Engineer: How does this starting antibody Fv sit on its target, a YCII-related domain-containing protein from Kitasatospora?

Target: MYLVHMVLVAASTREMPDRLGELISSAARPEDRLEHLSVHLSAPGRLVVGAYLLAERLEEAERRAVALCDRALSTVPELRGWRLVDAGVPLLAPFYEGLL

Starting design: VH: EVQLQQSGPELVQPGASVKISCKTSGYTSTSFALHWVKQSHGKSLEWIGGIDLEDGEASYKQSFKDKATLTVDKSSSTAYMELNSLTSEDSAVYYCATSLFDYWGQGTLVTVSA VL: DILLTQSPAILSVSPGERVSFSCRASQSIRFRLHWFQQRINGSPRLLIEYASLSLSGIPSRFSGSGSGTDFTLTINSVESEDIADYYCQQSARLPLTFGSGTKLEIK

Predicted structure:
Amino acid sequence: MYLVHMVLVAASTREMPDRLGELISSAARPEDRLEHLSVHLSAPGRLVVGAYLLAERLEEAERRAVALCDRALSTVPELRGWRLVDAGVPLLAPFYEGLL
Amino acid sequence: EVQLQQSGPELVQPGASVKISCKTSGYTSTSFALHWVKQSHGKSLEWIGGIDLEDGEASYKQSFKDKATLTVDKSSSTAYMELNSLTSEDSAVYYCATSLFDYWGQGTLVTVSA
Amino acid sequence: DILLTQSPAILSVSPGERVSFSCRASQSIRFRLHWFQQRINGSPRLLIEYASLSLSGIPSRFSGSGSGTDFTLTINSVESEDIADYYCQQSARLPLTFGSGTKLEIK
């Protein structure tokens, strides 16, 4: 099982949509093997989504997490205006901010 | 099940305009975008642009900015592409597709003849 | 714009053979590369998304690999129904772009 963190940003909103974890999870497919999903507002207009996926390799988990996120961004009205800017295995927060 | 039904083939004269439709069904939401793609005979696929089905905001490949106009009618769940000032180079099959390209229309043949 | 170069233009093989399709991007697109099949008179059909993830209902003989700039679609054992054109497409940057395609023929 892999944890993949995804970072979403919005240009002008500071509020997390209601029930966002449920909404993103509804875009999952059986082949994603999503076990758990967490959502945290890390700053105004910045969300961190943690996806726990069963996969053979880390690369597969990362690609499935991005695919899930893109489906949610394409189909969930509450996510209009949000964009995926980062995805990967969790690192210390100061470290991943420096990588971008 | 998502389905995209396009309008039928068009035979038009040079200099004319054509408006192609793409009706979406099987959706309960207008929250995603549609793409339009050109395929000239025997050639690759070329992205024309995309339109947000909720607010009608469109983006275009630069080479199509003055050629194509994308619109949407939310009440009928139908997207449109208008091609203007047609030349023989515009003869192609035109597709609509969902934002992740997992569903495609059947294609609309446009033939521009002298 | 990101140029996708597919090679070769034509693959001609016998049934049961393993074939590979190449797609090279002009700059890194990480894994935002997708593969399509188009049979004669048909619409494009998404086979593989994000370089290696097969869509539901795609036969297991199809697989994809690669990241960055070099990508491969592979058919383990070609069947006659696989006669088609194959395209790669990137979703990393606008404008979205497709490769020039590779035609698969069966001898």
């Amino acid at each position: 099982m892999y944890l993949v963190h995804m970072v979403l940003v919005a240009a002008s909103t500071r509020e997390m949509p209601d029930r966002l974890g449920e909404l993103i999870s509804s875009a999952a497919r059986p082949e994603d093997r999503l076990e758990h999903l967490s959502v945290h507002l890390s700053a105004p207009g910045r969300l961190v989504v943690g996806a726990y996926l069963l996969a053979e390799r880390l690369e597969e988990a990362e690609r499935r997490a991005v695919a899930l996120c893109d489906r949610a961004l394409s189909t969930v009205p509450e996510l209009r205006g949000w964009r995926l800017v980062d995805a990967g295995v969790p690192l210390l927060a100061p470290f991943y901010e420096g990588l971008l | 099940e998502v389905q995209l039904q396009q309008s039928g083939p068009e035979l038009v004269q040079p200099g004319a305009s054509v408006k192609i439709s793409c009706k979406t069904s099987g959706y309960t939401s207008t929250s995603f975008a549609l793409h339009w793609v050109k395929q000239s005979h025997g050639k690759s696929l070329e992205w024309i642009g995309g339109i947000d089905l909720e607010d009608g905001e469109a983006s275009y490949k630069q080479s199509f900015k003055d050629k194509a106009t994308l619109t949407v009618d939310k009440s009928s769940s139908t997207a449109y592409m208008e091609l203007n000032s047609l030349t023989s180079e515009d003869s192609a099959v035109y597709y609509c597709a969902t934002s992740l390209f997992d569903y495609w229309g059947q294609g609309t043949l446009v033939t521009v003849s002298a | 714009d990101i140029l996708l170069t597919q090679s070769p233009a034509i693959l001609s093989v016998s049934p049961g053979e393993r074939v590979s399709f190449s797609c090279r991007a002009s700059q890194s697109i990480r894994f935002r590369l997708h593969w399509f099949q188009q049979r004669i008179n048909g619409s494009p059909r998404l086979l593989i998304e994000y370089a290696s993830l097969s869509l539901s209902g795609i036969p297991s003989r199809f697989s994809g690999s690669g990241s960055g700039t070099d990508f491969t679609l592979t058919i383990n054992s070609v069947e006659s129904e696989d006669i088609a054109d194959y395209y790669c497409q990137q979703s990393a940057r606008l404008p979205l772009t497709f490769g020039s395609g590779t035609k698969l023929e069966i001898k």

Analyst: Numbering sequentially along each chain, light F31, Y50, S52 and L53 cover target R63 to A67, while light R32 and Y50 engage target D70. Heavy L100 and F32 meet target D70, R71 and S74. Acidic binder residues pair with target R29, R71 and R80. All structures and binding outcomes here are computed, not measured.

Engineer: With heavy T28G and light A92I, would you call the candidate a stronger or weaker binder?

Analyst: Stronger, as predicted, so it becomes the baseline. Neither position, in CDR-H1 or CDR-L3, holds a steady target contact before or after, leaving the gain unexplained.

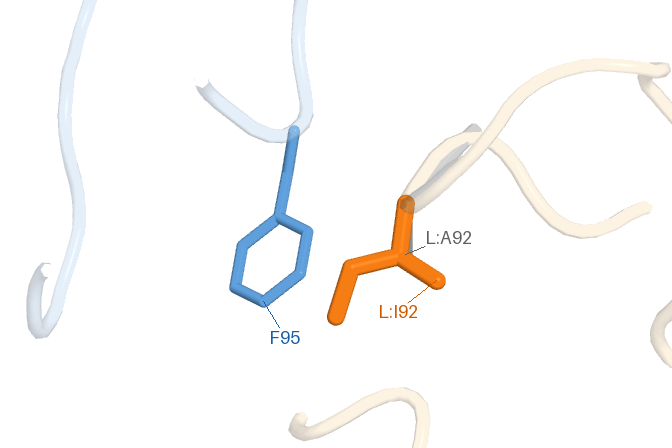
Light A92I near target F95, with the old binder overlaid on the new pose (old side chain gray, new orange, target blue). Only one of the repeated predictions is pictured each time, with dashes for its possible hydrogen bonds; the description keeps to bonds found in a majority of the models.

Engineer: What is your estimate for heavy S29V with light F31W?

Analyst: Predicted binding weakens greatly. Heavy V29 loses serine's faint touch on target T75, while light W31 still lies against target R63 and V66. The larger ring may fit poorly, but either replacement could be responsible.

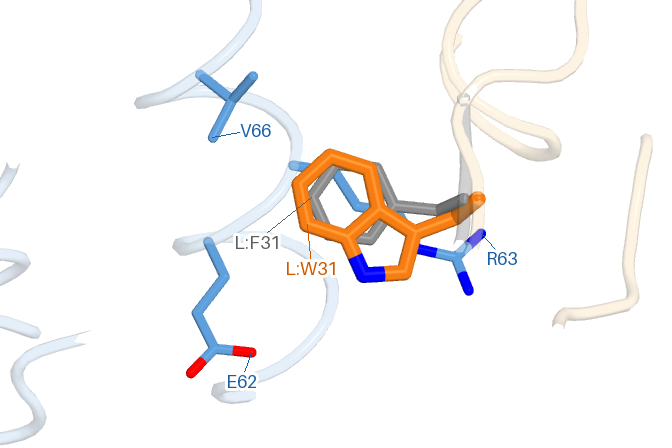
Light F31W beside target E62, R63 and V66.

Engineer: Briefly: heavy S99L, light Y50S and binding?

Analyst: Severely impaired in the model, with no reliable placement. Heavy S99 in CDR-H3 only grazes target S74, but light Y50 in CDR-L2 covers target V66 and A67 and hydrogen-bonds to D70. Serine is probably too small to fill that space.

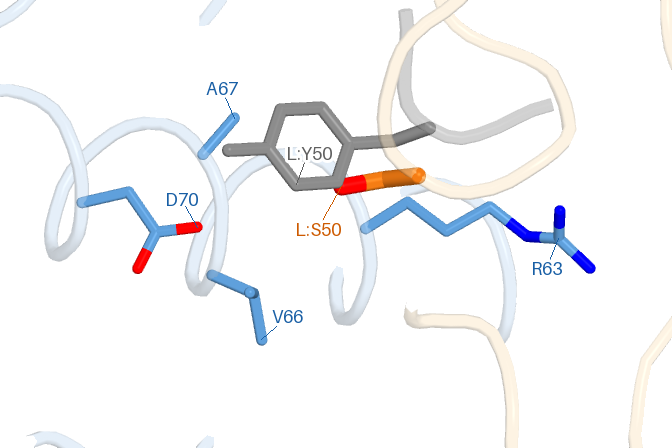
Light Y50S with target R63, V66, A67 and D70.

Engineer: Do light S52W and I92V hurt or help?

Analyst: They hurt predicted binding badly, leaving the docking uncertain. Light I92 has no steady contact to lose, whereas light S52 hydrogen-bonds to target R63. I suspect tryptophan is too bulky there.

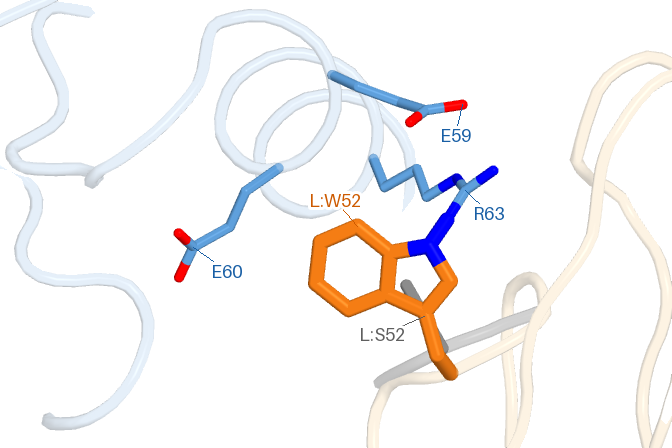
Light S52W near target E59, E60 and R63.

Engineer: Would light Y50R and L96F make binding worse or better?

Analyst: Far worse, by prediction, and no dependable pose emerges. Light L96 makes no steady contact. Arginine at light 50 might pair with target D70, but it would also bring charge to nonpolar V66 and A67, near positive R63.

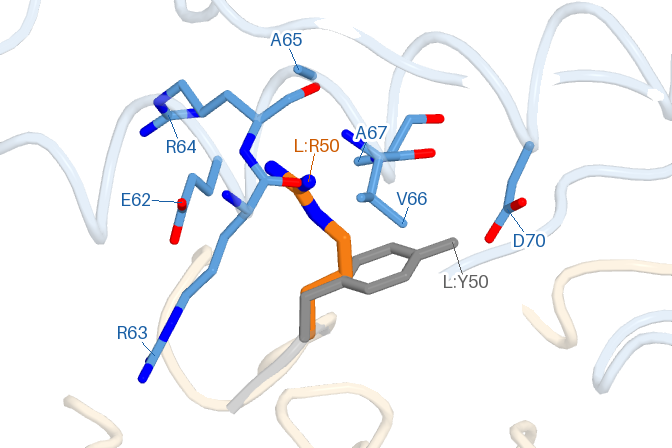
Light Y50R, laid onto the earlier pose, along target E62 to A67 and D70.

Engineer: Is a candidate with heavy S99I and light S91H stronger or weaker?

Analyst: Much weaker, the model says. The pose shifts, and heavy 99 goes from grazing target S74 to resting against target F95 and L99. Light 91 remains without steady contact, while light Y50 gains a backbone hydrogen bond to target R63. New contacts need not mean a better fit.

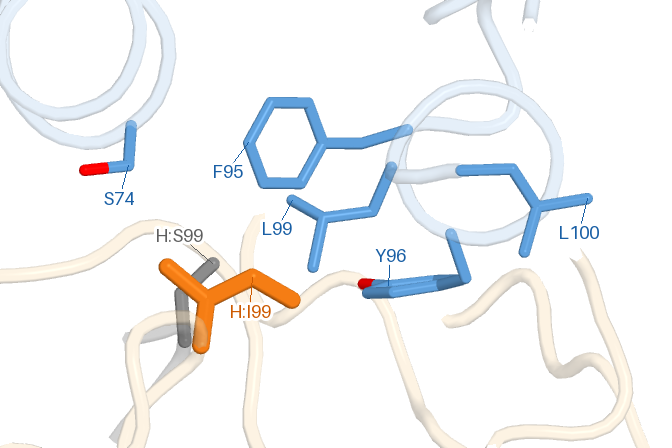
Heavy S99I with target S74, F95, Y96, L99 and L100.

Engineer: What do you expect from heavy F32L with light F31E?

Analyst: A large computed weakening, with no trustworthy pose. In the baseline, heavy F32 lies along target S74 to P77, with a backbone hydrogen bond to S74, and light F31 covers target R63 and V66. Both rings go at once, so this candidate cannot separate their effects.

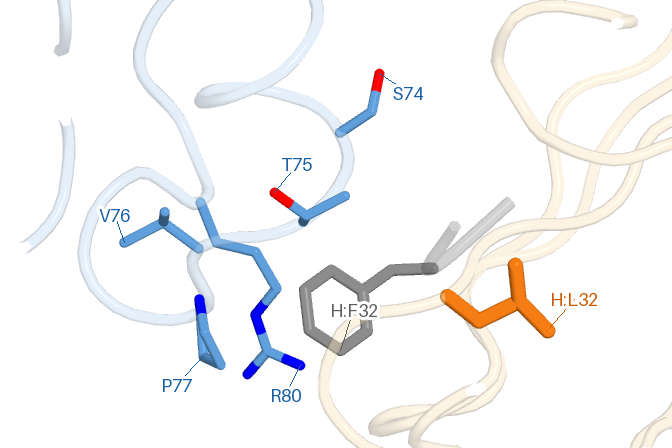
Heavy F32L with target S74 to P77 and R80.

Engineer: And light R30K with R32G, both in CDR-L1?

Analyst: They sharply impair predicted binding, and the placement becomes unclear. Light R30 merely brushes target A87, and lysine keeps its charge. Glycine removes light R32's salt bridge to target D70, the likelier cost.

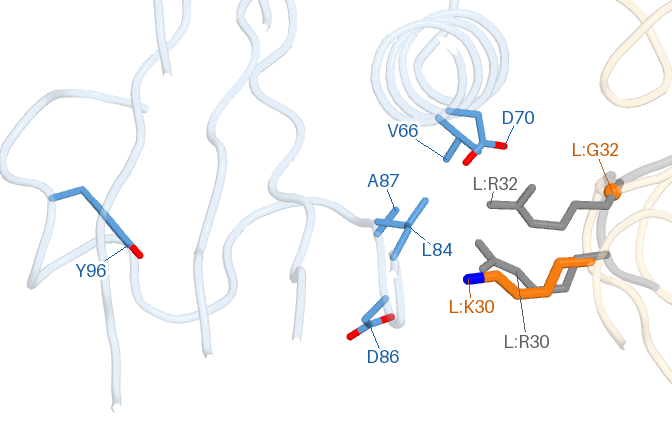
Light R32G and R30K with target V66, D70, D86 and A87.

Engineer: Say whether heavy S31T with light S56G hurts or helps.

Analyst: It hurts, by this estimate. Heavy 31 skims target S74 either way, and light 56 loses a marginal touch on target E31. Such faint contacts hardly explain the drop.

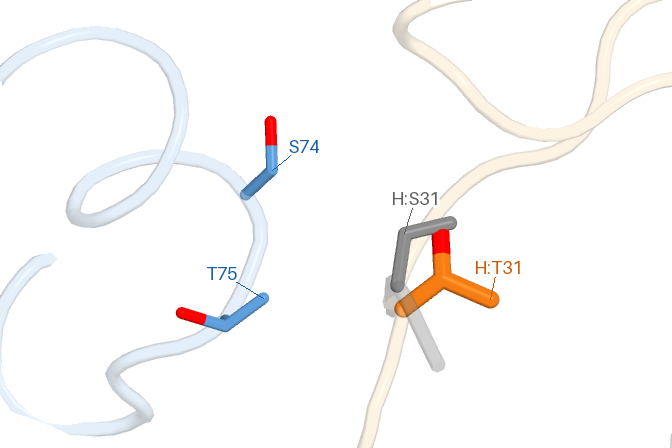
Heavy S31T beside target S74 and T75.

Engineer: Would light Y50F and L55F be worse or better?

Analyst: Much worse in the prediction, with no convincing docking. Light F50 keeps the ring but lacks the hydroxyl that bonds to target D70. Light 55, which only brushes target R29, grows bulkier. Either could matter.

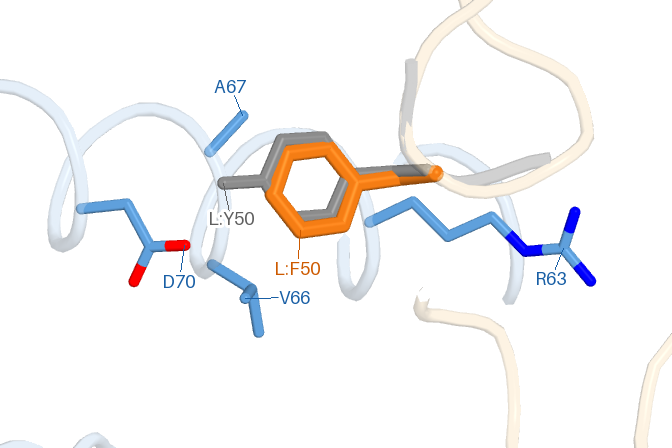
Light Y50F with target R63, V66, A67 and D70.

Engineer: Is heavy F32L alone stronger or weaker?

Analyst: Stronger, as modelled, and it joins the baseline. Leucine keeps the backbone bond to target S74 and the contacts through P77, and also reaches R80. Its branched shape may suit this helix end better than a flat ring. That implicates light F31E in the earlier paired loss, perhaps because glutamate covers target V66 poorly.

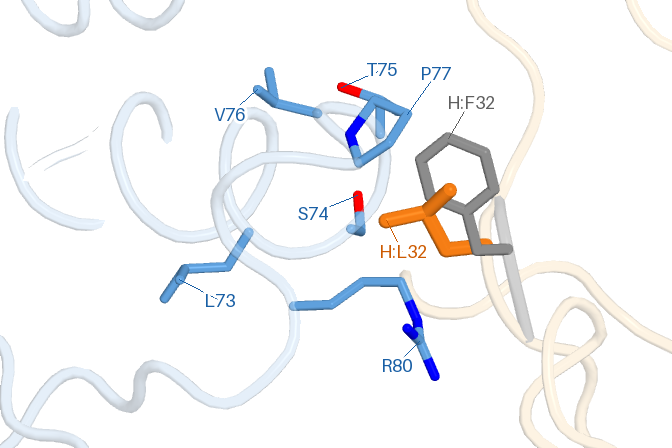
Heavy F32L against target L73 to P77 and R80.

Engineer: How do you estimate light R30K with L55A?

Analyst: They strengthen predicted binding, and both enter the baseline. Their slight touches on target A87 and R29, respectively, disappear, as does light E49's salt bridge to target R71. Those losses don't explain the gain, and neither replacement can take sole credit.

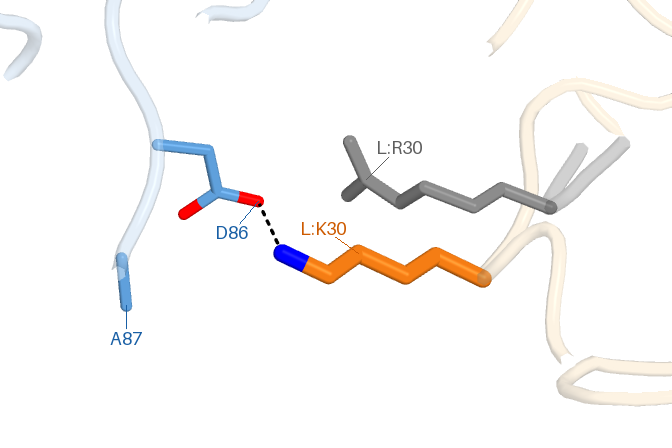
Light R30K near target D86 and A87.

Engineer: Briefly: light S52R with R93F?

Analyst: Computed binding is heavily impaired. Light 93 has no steady contact either way. Light R52 trades serine's hydrogen bond for packing against target R63, with its positive charge near R63 and R57, which suggests repulsion. Light Y50 gains a backbone bond to target R63, but light G66 loses one, and heavy L32 leaves target R80.

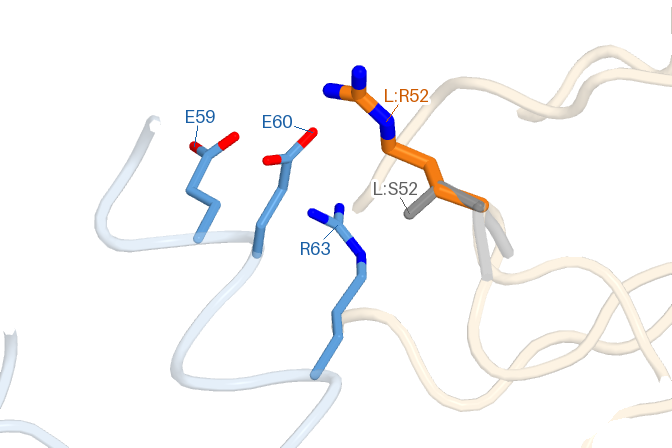
Light S52R with target E59, E60 and R63.

Engineer: Do heavy G50S and light Y50M hurt or help?

Analyst: Neither, by prediction, so the baseline stays. Heavy 50 has no steady contact before or after. Light M50 gives up target D70 but still covers V66 and A67, adding packing and a backbone bond at R63. So the tyrosine hydroxyl seems dispensable here, perhaps because flexible methionine compensates where phenylalanine might not.

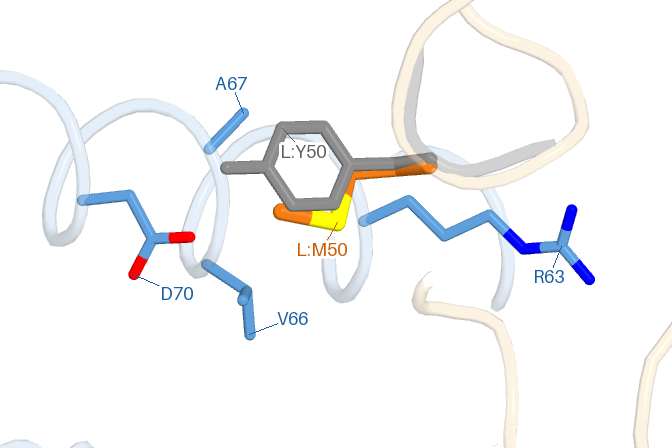
Light Y50M with target R63, V66, A67 and D70.

Engineer: Would heavy S31V and light R93S be worse or better?

Analyst: About the same in the model, and neither is kept. Heavy 31 stops grazing target S74, and light 93 still has no steady partner. Heavy L32 loses its bond to target S74 and its contact with R80, so those may not be essential.

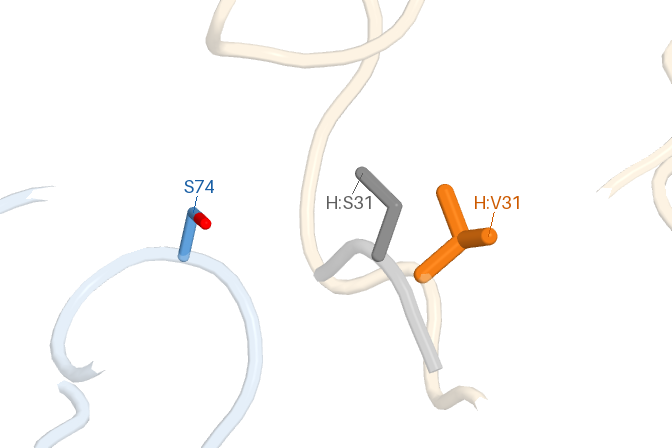
Heavy S31V beside target S74.

Engineer: Stronger or weaker with heavy I51L and light K30R?

Analyst: Comparable, as predicted, so the baseline stands. Heavy 51 in CDR-H2 forms no steady contact as either residue, and the restored light R30 just skims target D86. Both appear peripheral.

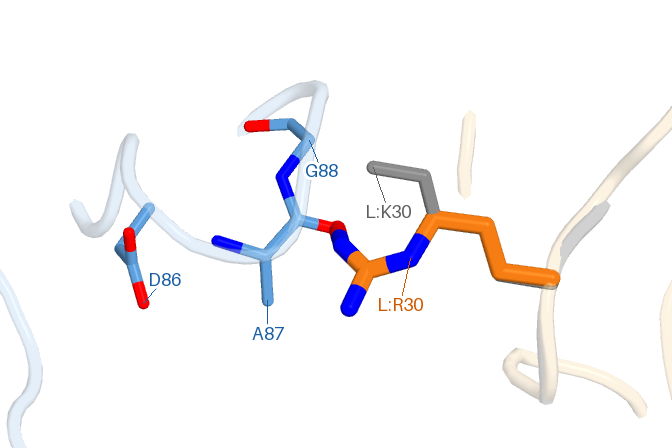
Light K30R near target D86, A87 and G88.

Engineer: Which design comes out best overall?

Analyst: The one carrying heavy T28G and F32L with light R30K, L55A and A92I. Its predicted binding is far better than the start's, with a confidently modelled interface.

Final design: VH: EVQLQQSGPELVQPGASVKISCKTSGYGSTSLALHWVKQSHGKSLEWIGGIDLEDGEASYKQSFKDKATLTVDKSSSTAYMELNSLTSEDSAVYYCATSLFDYWGQGTLVTVSA VL: DILLTQSPAILSVSPGERVSFSCRASQSIKFRLHWFQQRINGSPRLLIEYASLSASGIPSRFSGSGSGTDFTLTINSVESEDIADYYCQQSIRLPLTFGSGTKLEIK

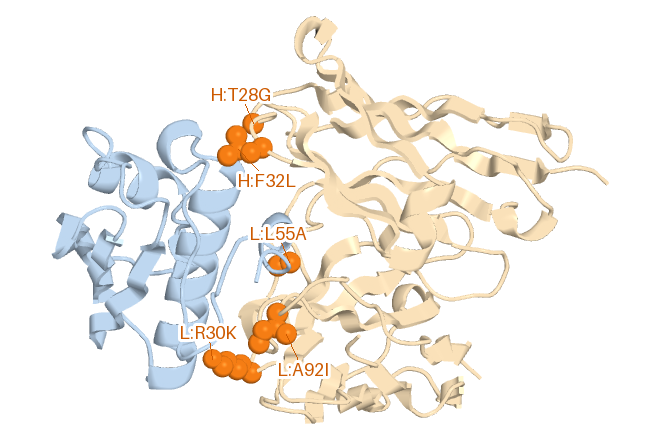
The whole final complex, target pale blue and binder pale orange, with changed side chains as orange spheres.

Engineer: What does this target want from a binder?

Analyst: The predictions favor nonpolar cover along its helix: phenylalanine at light 31, tyrosine or possibly methionine at light 50, and leucine at light 53 and heavy 100. Leucine beats phenylalanine at heavy 32, against target S74 to P77. Complementary charges surround this cover: light R32 meets target D70, light E49 meets target R29, and heavy D52 and D55 meet target R80. Light S52 and the light G66 backbone hydrogen-bond to target R63.

The predictions argue against bulk or positive charge at light 52, larger nonpolar residues at heavy 99, glutamate or tryptophan at light 31, glycine at light 32, and serine, arginine or phenylalanine at light 50. These cautions come from paired replacements, so each remains an inference.